# Reading a nanobody interface with an ArsR family regulator

The target is an ArsR family transcriptional regulator from Candidatus Hadarchaeia, possibly just one domain of it.

Target sequence: MDEISMIHEAAKILGIKSTGKRILDLLVRTEKRLTVAEIVAGTKRSERAVKEHLKRLVDLKLVQREISVTERGRLAYRYFRLHSDDFLKAVKREVLRRLHKLKKSRGEN

Starting nanobody (VHH) sequence: QVQLQESGGGLVQAGGSLRLSCAASGTFFSGRIVGWYRQAPGKQREWVAGISSDGLTLYADFVKGRFTISRDNAKNTVFLQMNSLKPEDTAVYYCNRRRPDGEPDDGPWGKGTQVTVSS

The target's site spans strand residues I67, S68, V69, G73, R74, L75, A76, Y77 and Y79, and helix residues V36, E47 and K51. Numbering runs sequentially along each chain, without an antibody scheme.

Every structure here, and every gain or loss in binding, is computed rather than measured. Each mutant changes the nanobody and is compared with the running best, initially the starting design.

## 1. I33S/S52E

In CDR1, I33 packs against target I67, L75, A76 and Y77, while S52 in CDR2 meets I67 and Y77. What happens with serine and glutamate here?

Prediction: Computed binding goes down sharply, and no reliable pose emerges. Shrinking a hydrophobic side chain and adding charge beside a largely nonpolar patch could both contribute.

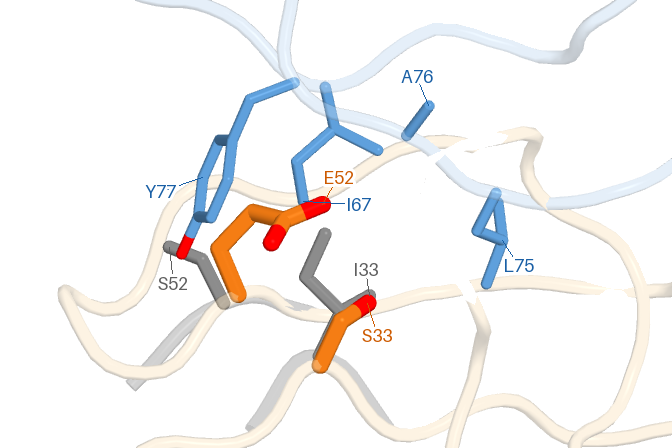
I33S/S52E overlaid on the earlier pose, with old side chains gray, new ones orange, and target I67, L75, A76 and Y77 blue. These views use one predicted model apiece and draw its polar contacts as dashes; some don't hold up in repeat predictions, and the text doesn't count them.

## 2. I33L/G35K

I33 keeps its size but shifts its branch point, and G35, a CDR1 residue grazing target L75, becomes lysine. How does the pair fare?

Prediction: The mutant comes out far behind, with its placement uncertain. A long, charged side chain may not fit beside target L75, though neither change is tested alone.

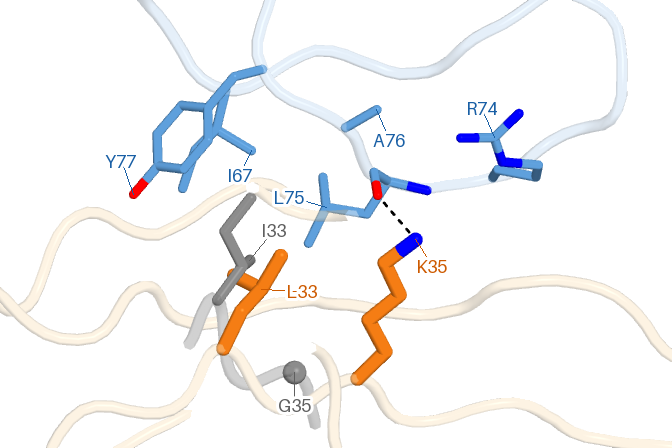
I33L/G35K with target I67, R74, L75, A76 and Y77.

## 3. I33Q/G50N

Amides replace I33 and G50, which lightly touches target I67 and L75 from CDR2. What does that do?

Prediction: The modelled interface deteriorates badly and has no dependable geometry. Both amides would face hydrophobic side chains that cannot satisfy their hydrogen bonding.

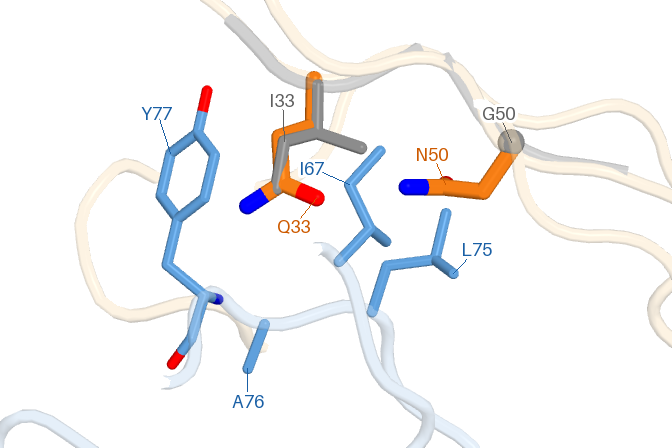
I33Q/G50N overlaid on the earlier pose, with target I67, L75, A76 and Y77.

## 4. V34D/I51F

V34 in CDR1 only brushes target L75, and I51 in CDR2 only brushes target I67. Does changing them matter?

Prediction: The pair is predicted to impair binding severely, leaving the pose unresolved. These positions usually point into a nanobody's core, so charge or bulk may disturb the fold.

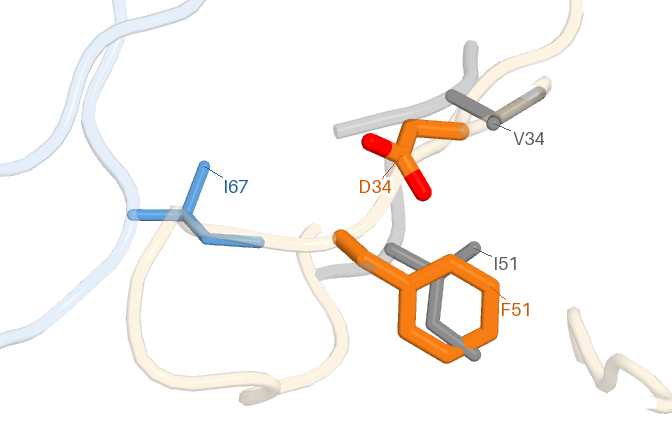
V34D/I51F overlaid on the earlier pose, with target I67.

## 5. L58Q/R99N

L58 in CDR2 rests on target I67 and S68, while R99 in CDR3 hardly reaches target R74. How do two amides compare?

Prediction: Computed binding drops steeply, with no convincing docking. Losing leucine's hydrophobic contact is one plausible cause, but the two changes cannot be separated.

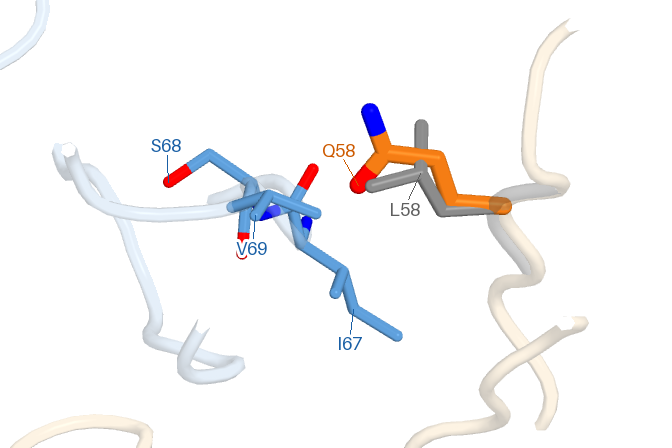
L58Q overlaid on the earlier pose, with target I67, S68 and V69.

## 6. R99K/D105S

Both CDR3 residues lie at the fringe of target R74. What follows from keeping one's positive charge and removing the other's negative charge?

Prediction: The mutant comes out behind, without a trustworthy pose. A more positive loop may suit this basic surface less well.

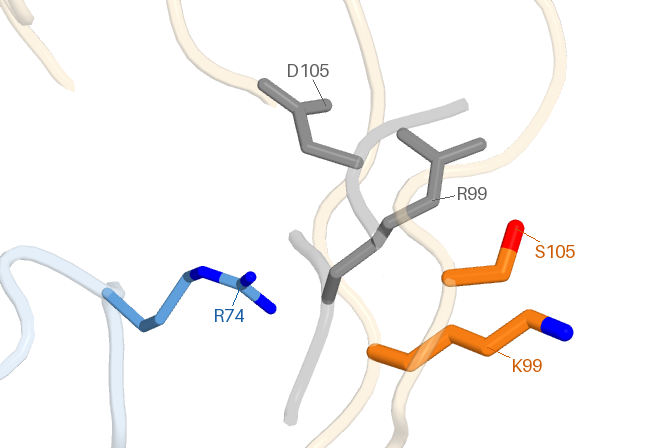
R99K/D105S overlaid on the earlier pose, with target R74.

## 7. S53P/R98N

S53 in CDR2 skims target Y77. R98 in CDR3 packs on target L75 and hydrogen-bonds to its backbone. What do proline and asparagine bring?

Prediction: Computed binding goes up, making this the running best. N98 keeps both L75 interactions, and P53 still skims Y77. Framework Y37 now packs against and hydrogen-bonds to target R74, while binder R99 lies near the like-charged target K51. Binder D54 loses its salt bridge to target R65, L56 its packing on R65, and P100 its backbone bond to R74.

The shorter side chain at 98 may let the interface resettle, though proline could also help by stiffening CDR2.

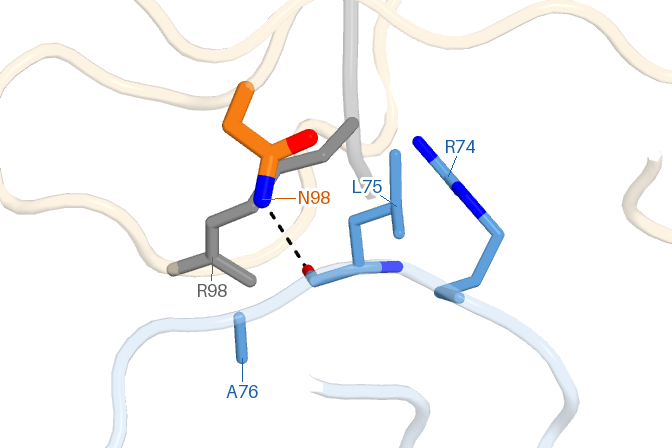
R98N with target R74, L75 and A76.

## 8. N98Y

N98 holds target L75 through packing and a hydrogen bond to its backbone. What does tyrosine do in its place?

Prediction: The modelled interface deteriorates greatly and cannot be placed with confidence. Arginine and asparagine both made that bond, so a rigid ring probably presents its polar group in the wrong place.

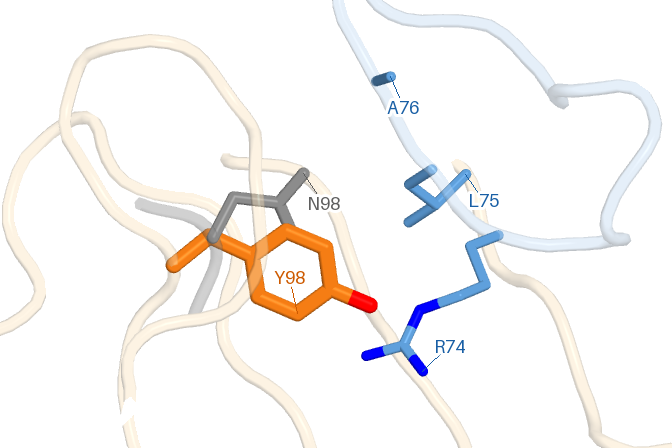
N98Y with target R74, L75 and A76.

## 9. S52W/L56D

In the running best, S52 just touches target I67, and its CDR2 neighbor L56 grazes target R65 and I67. How do tryptophan and aspartate fare?

Prediction: They fall far behind, yielding no settled pose. Aspartate could in principle pair with target R65, but tryptophan may be too bulky, or the charge too close to I67.

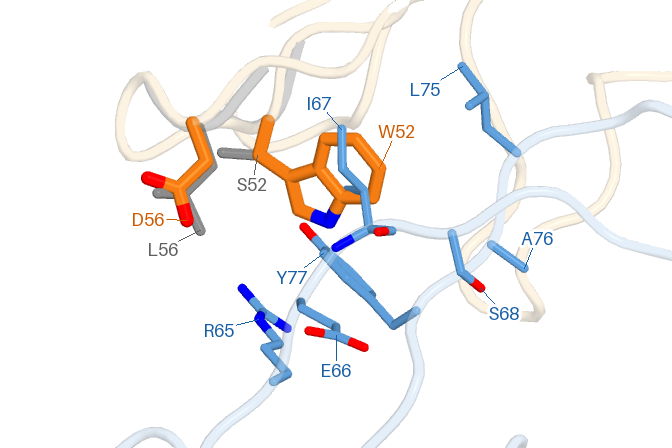
S52W/L56D overlaid on the earlier pose, with target R65 through S68 and L75 through Y77.

## 10. I33F/E103K

I33 still sits on target I67, L75, A76 and Y77, and E103 in CDR3 packs on target V36. What comes of a ring and a charge reversal?

Prediction: Computed binding falls heavily, and the pose is uncertain. Phenylalanine may crowd the patch, while lysine adds positive charge to a loop near target K51.

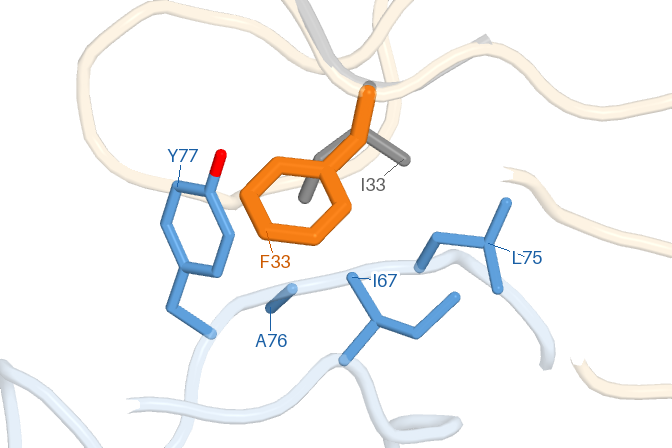
I33F overlaid on the earlier pose, with target I67, L75, A76 and Y77.

## 11. N98H/D101W

N98 bonds to the backbone of target L75, and D101 in CDR3 packs against target K51 in a salt bridge. What if both become aromatic?

Prediction: A large loss of binding is predicted, with no credible pose. Tryptophan cannot form the salt bridge, and histidine may share tyrosine's difficulty at 98.

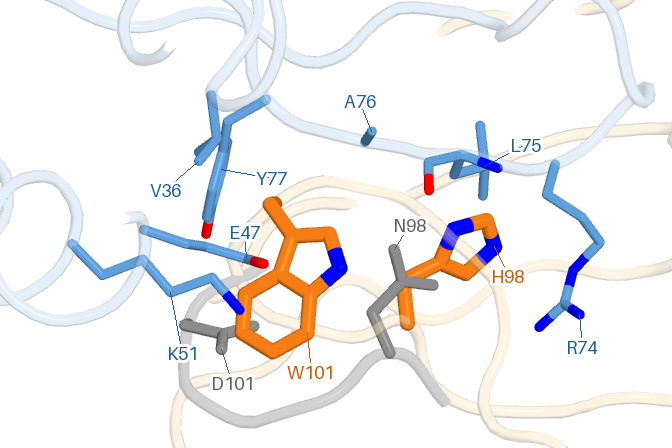
N98H/D101W overlaid on the earlier pose, with target V36, E47, K51 and R74 through Y77.

## 12. V34F

V34 has only marginal contact with target L75. What does a larger hydrophobic residue do?

Prediction: The mutant lands far behind, its docking unresolved. Target contacts do not explain this, but an overfilled core might displace neighboring binder residue I33.

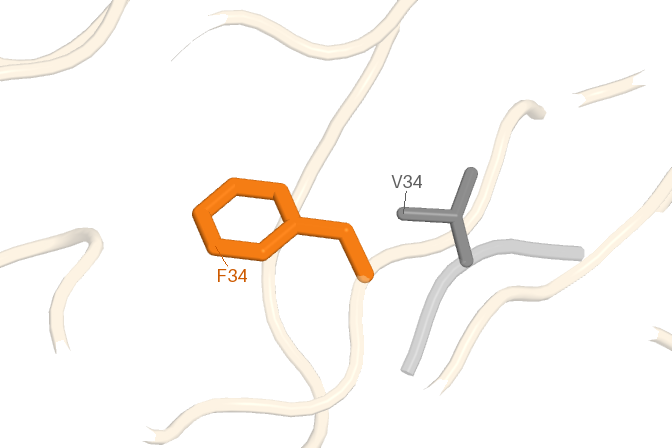
V34F, with no target residue close enough to be drawn.

## 13. I33M/E103D

I33 covers target I67, L75, A76 and Y77, and E103 leans on target V36. How do a flexible methionine and a shorter acid compare?

Prediction: Computed binding goes down. M33 keeps the same partners, but D103 has no stable contact, and binder Y37 loses its hydrogen bond to target R74. Aspartate may be too short to reach V36, although methionine could share responsibility.

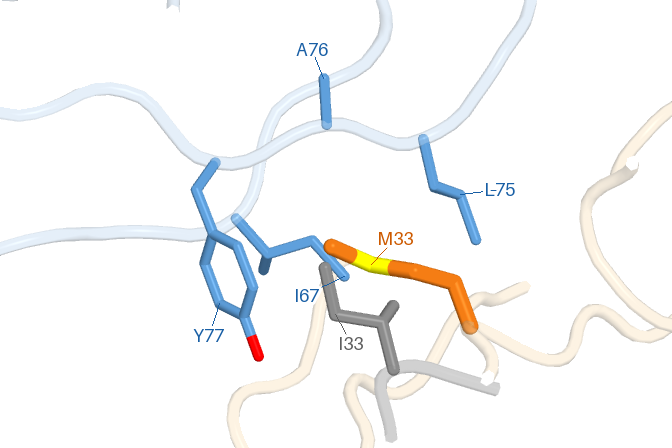
I33M with target I67, L75, A76 and Y77.

## 14. L58Y/G102E

L58 packs on target I67 and S68, while G102 in CDR3 passes lightly over target L75, A76 and Y77. What happens when both grow?

Prediction: The modelled interface deteriorates sharply, without a reliable arrangement. Tyrosine may fit poorly, or the loop may need glycine's flexibility and small size.

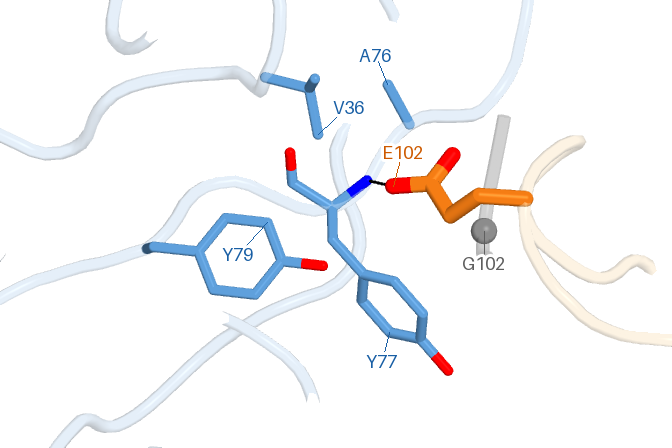
G102E with target V36, A76, Y77 and Y79.

## 15. R99E

R99 sits near target K51, and both are positive. What does reversing the binder's charge do?

Prediction: The change is predicted to improve binding and joins the running best. E99 makes no lasting target contact, so relief of repulsion is the likely benefit. The gain comes despite binder E103 now approaching the like-charged target E47.

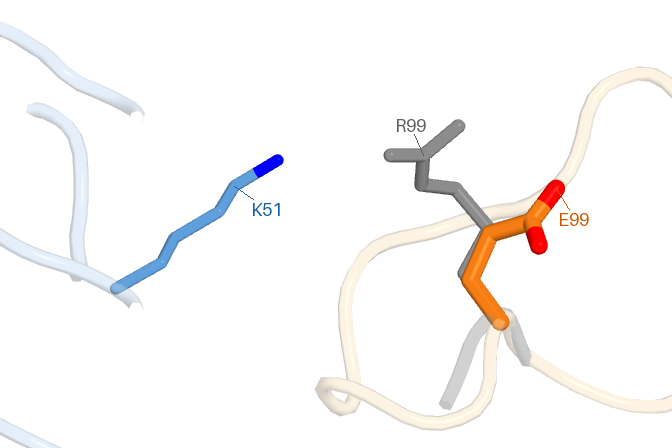
R99E with target K51.

## 16. R32Y/L58S

R32 in CDR1 has no persistent target contact, whereas L58 lies against target I67 and S68. How do tyrosine and serine compare?

Prediction: The mutant comes out behind. Y32 also lacks a steady partner. S58 packs on target I67 and hydrogen-bonds to its backbone, but loses S68. The new bond may not repay the lost packing, though R32Y could also matter.

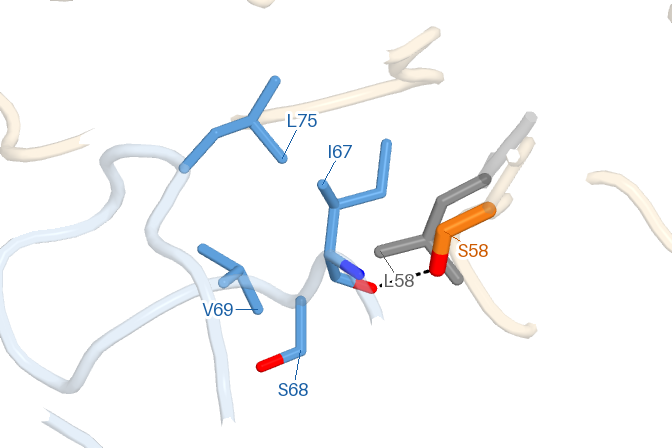
L58S with target I67, S68, V69 and L75.

## 17. I33L/N98L

I33 and N98 both touch target L75, with N98 also bonding to its backbone. What happens with leucine at both positions?

Prediction: Computed binding goes far down, and no pose stands out. Leucine's side chain cannot make the hydrogen bond at 98, a likely cost.

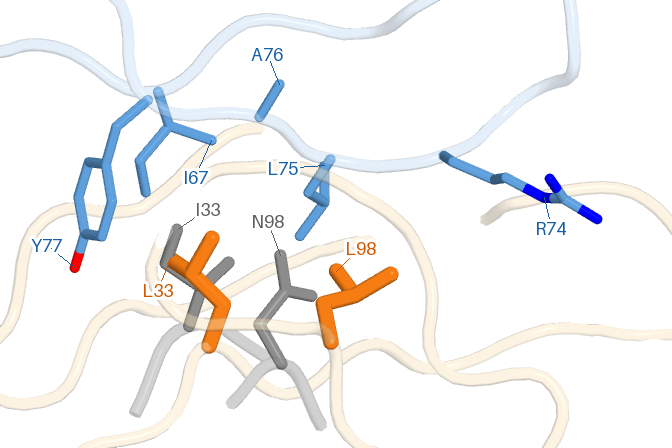
I33L/N98L with target I67, R74, L75, A76 and Y77.

## 18. I33L/D54G

I33 packs on target I67, L75, A76 and Y77, while D54 in CDR2 no longer has a steady partner. What do leucine and glycine do together?

Prediction: The modelled interface improves, and both changes are kept. L33 retains the same partners, and G54 has no stable contact. Binder Y37 gains a hydrogen bond to the backbone of target L75, and P104 now packs on target A76. N98 loses its packing on L75 but keeps its bond.

Either change could drive the gain. Leucine is evidently tolerated here, which suggests that G35K and N98L caused the earlier I33L setbacks.

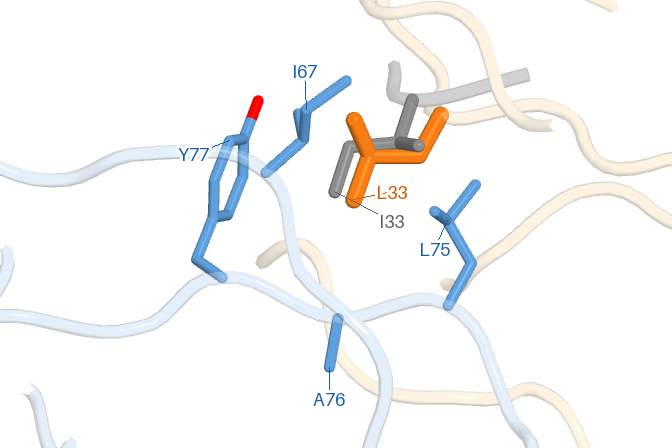
I33L with target I67, L75, A76 and Y77.

## The final design

The overall best carries I33L/S53P/D54G/R98N/R99E. It comes out far ahead of the start in the prediction, with a moderately confident interface.

Final sequence: QVQLQESGGGLVQAGGSLRLSCAASGTFFSGRLVGWYRQAPGKQREWVAGISPGGLTLYADFVKGRFTISRDNAKNTVFLQMNSLKPEDTAVYYCNRNEPDGEPDDGPWGKGTQVTVSS

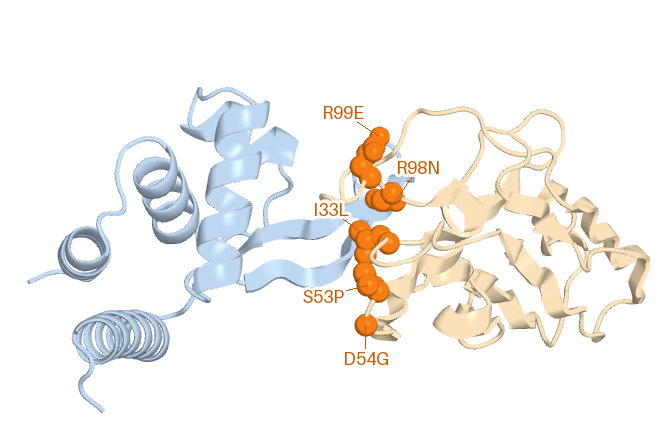
The final complex, with the target pale blue, the binder pale orange, and side chains differing from the start as orange spheres.

## What this target wants

The predictions favor aliphatic packing on the target's strands. Leucine or isoleucine at binder position 33 covers I67, L75, A76 and Y77, binder L58 covers I67 and S68, and framework W47 covers V69 and L75.

They also favor hydrogen bonds to the backbone of target L75, supplied by binder N98 and Y37. Target R74 is held by binder Y37, P104, W109 and the backbone of D105. Toward the helices, an acidic CDR3 is preferred: D101 pairs with target K51, E103 reaches target V36 and K51, and E99 avoids repelling K51.

On the binder, the predictions argue against rings or leucine at 98, positive charge at 99, and replacing V34. More tentatively, since these changes came in pairs, they discourage polar or aromatic residues at 33 and 58, and larger side chains at G35, G50, S52 and G102.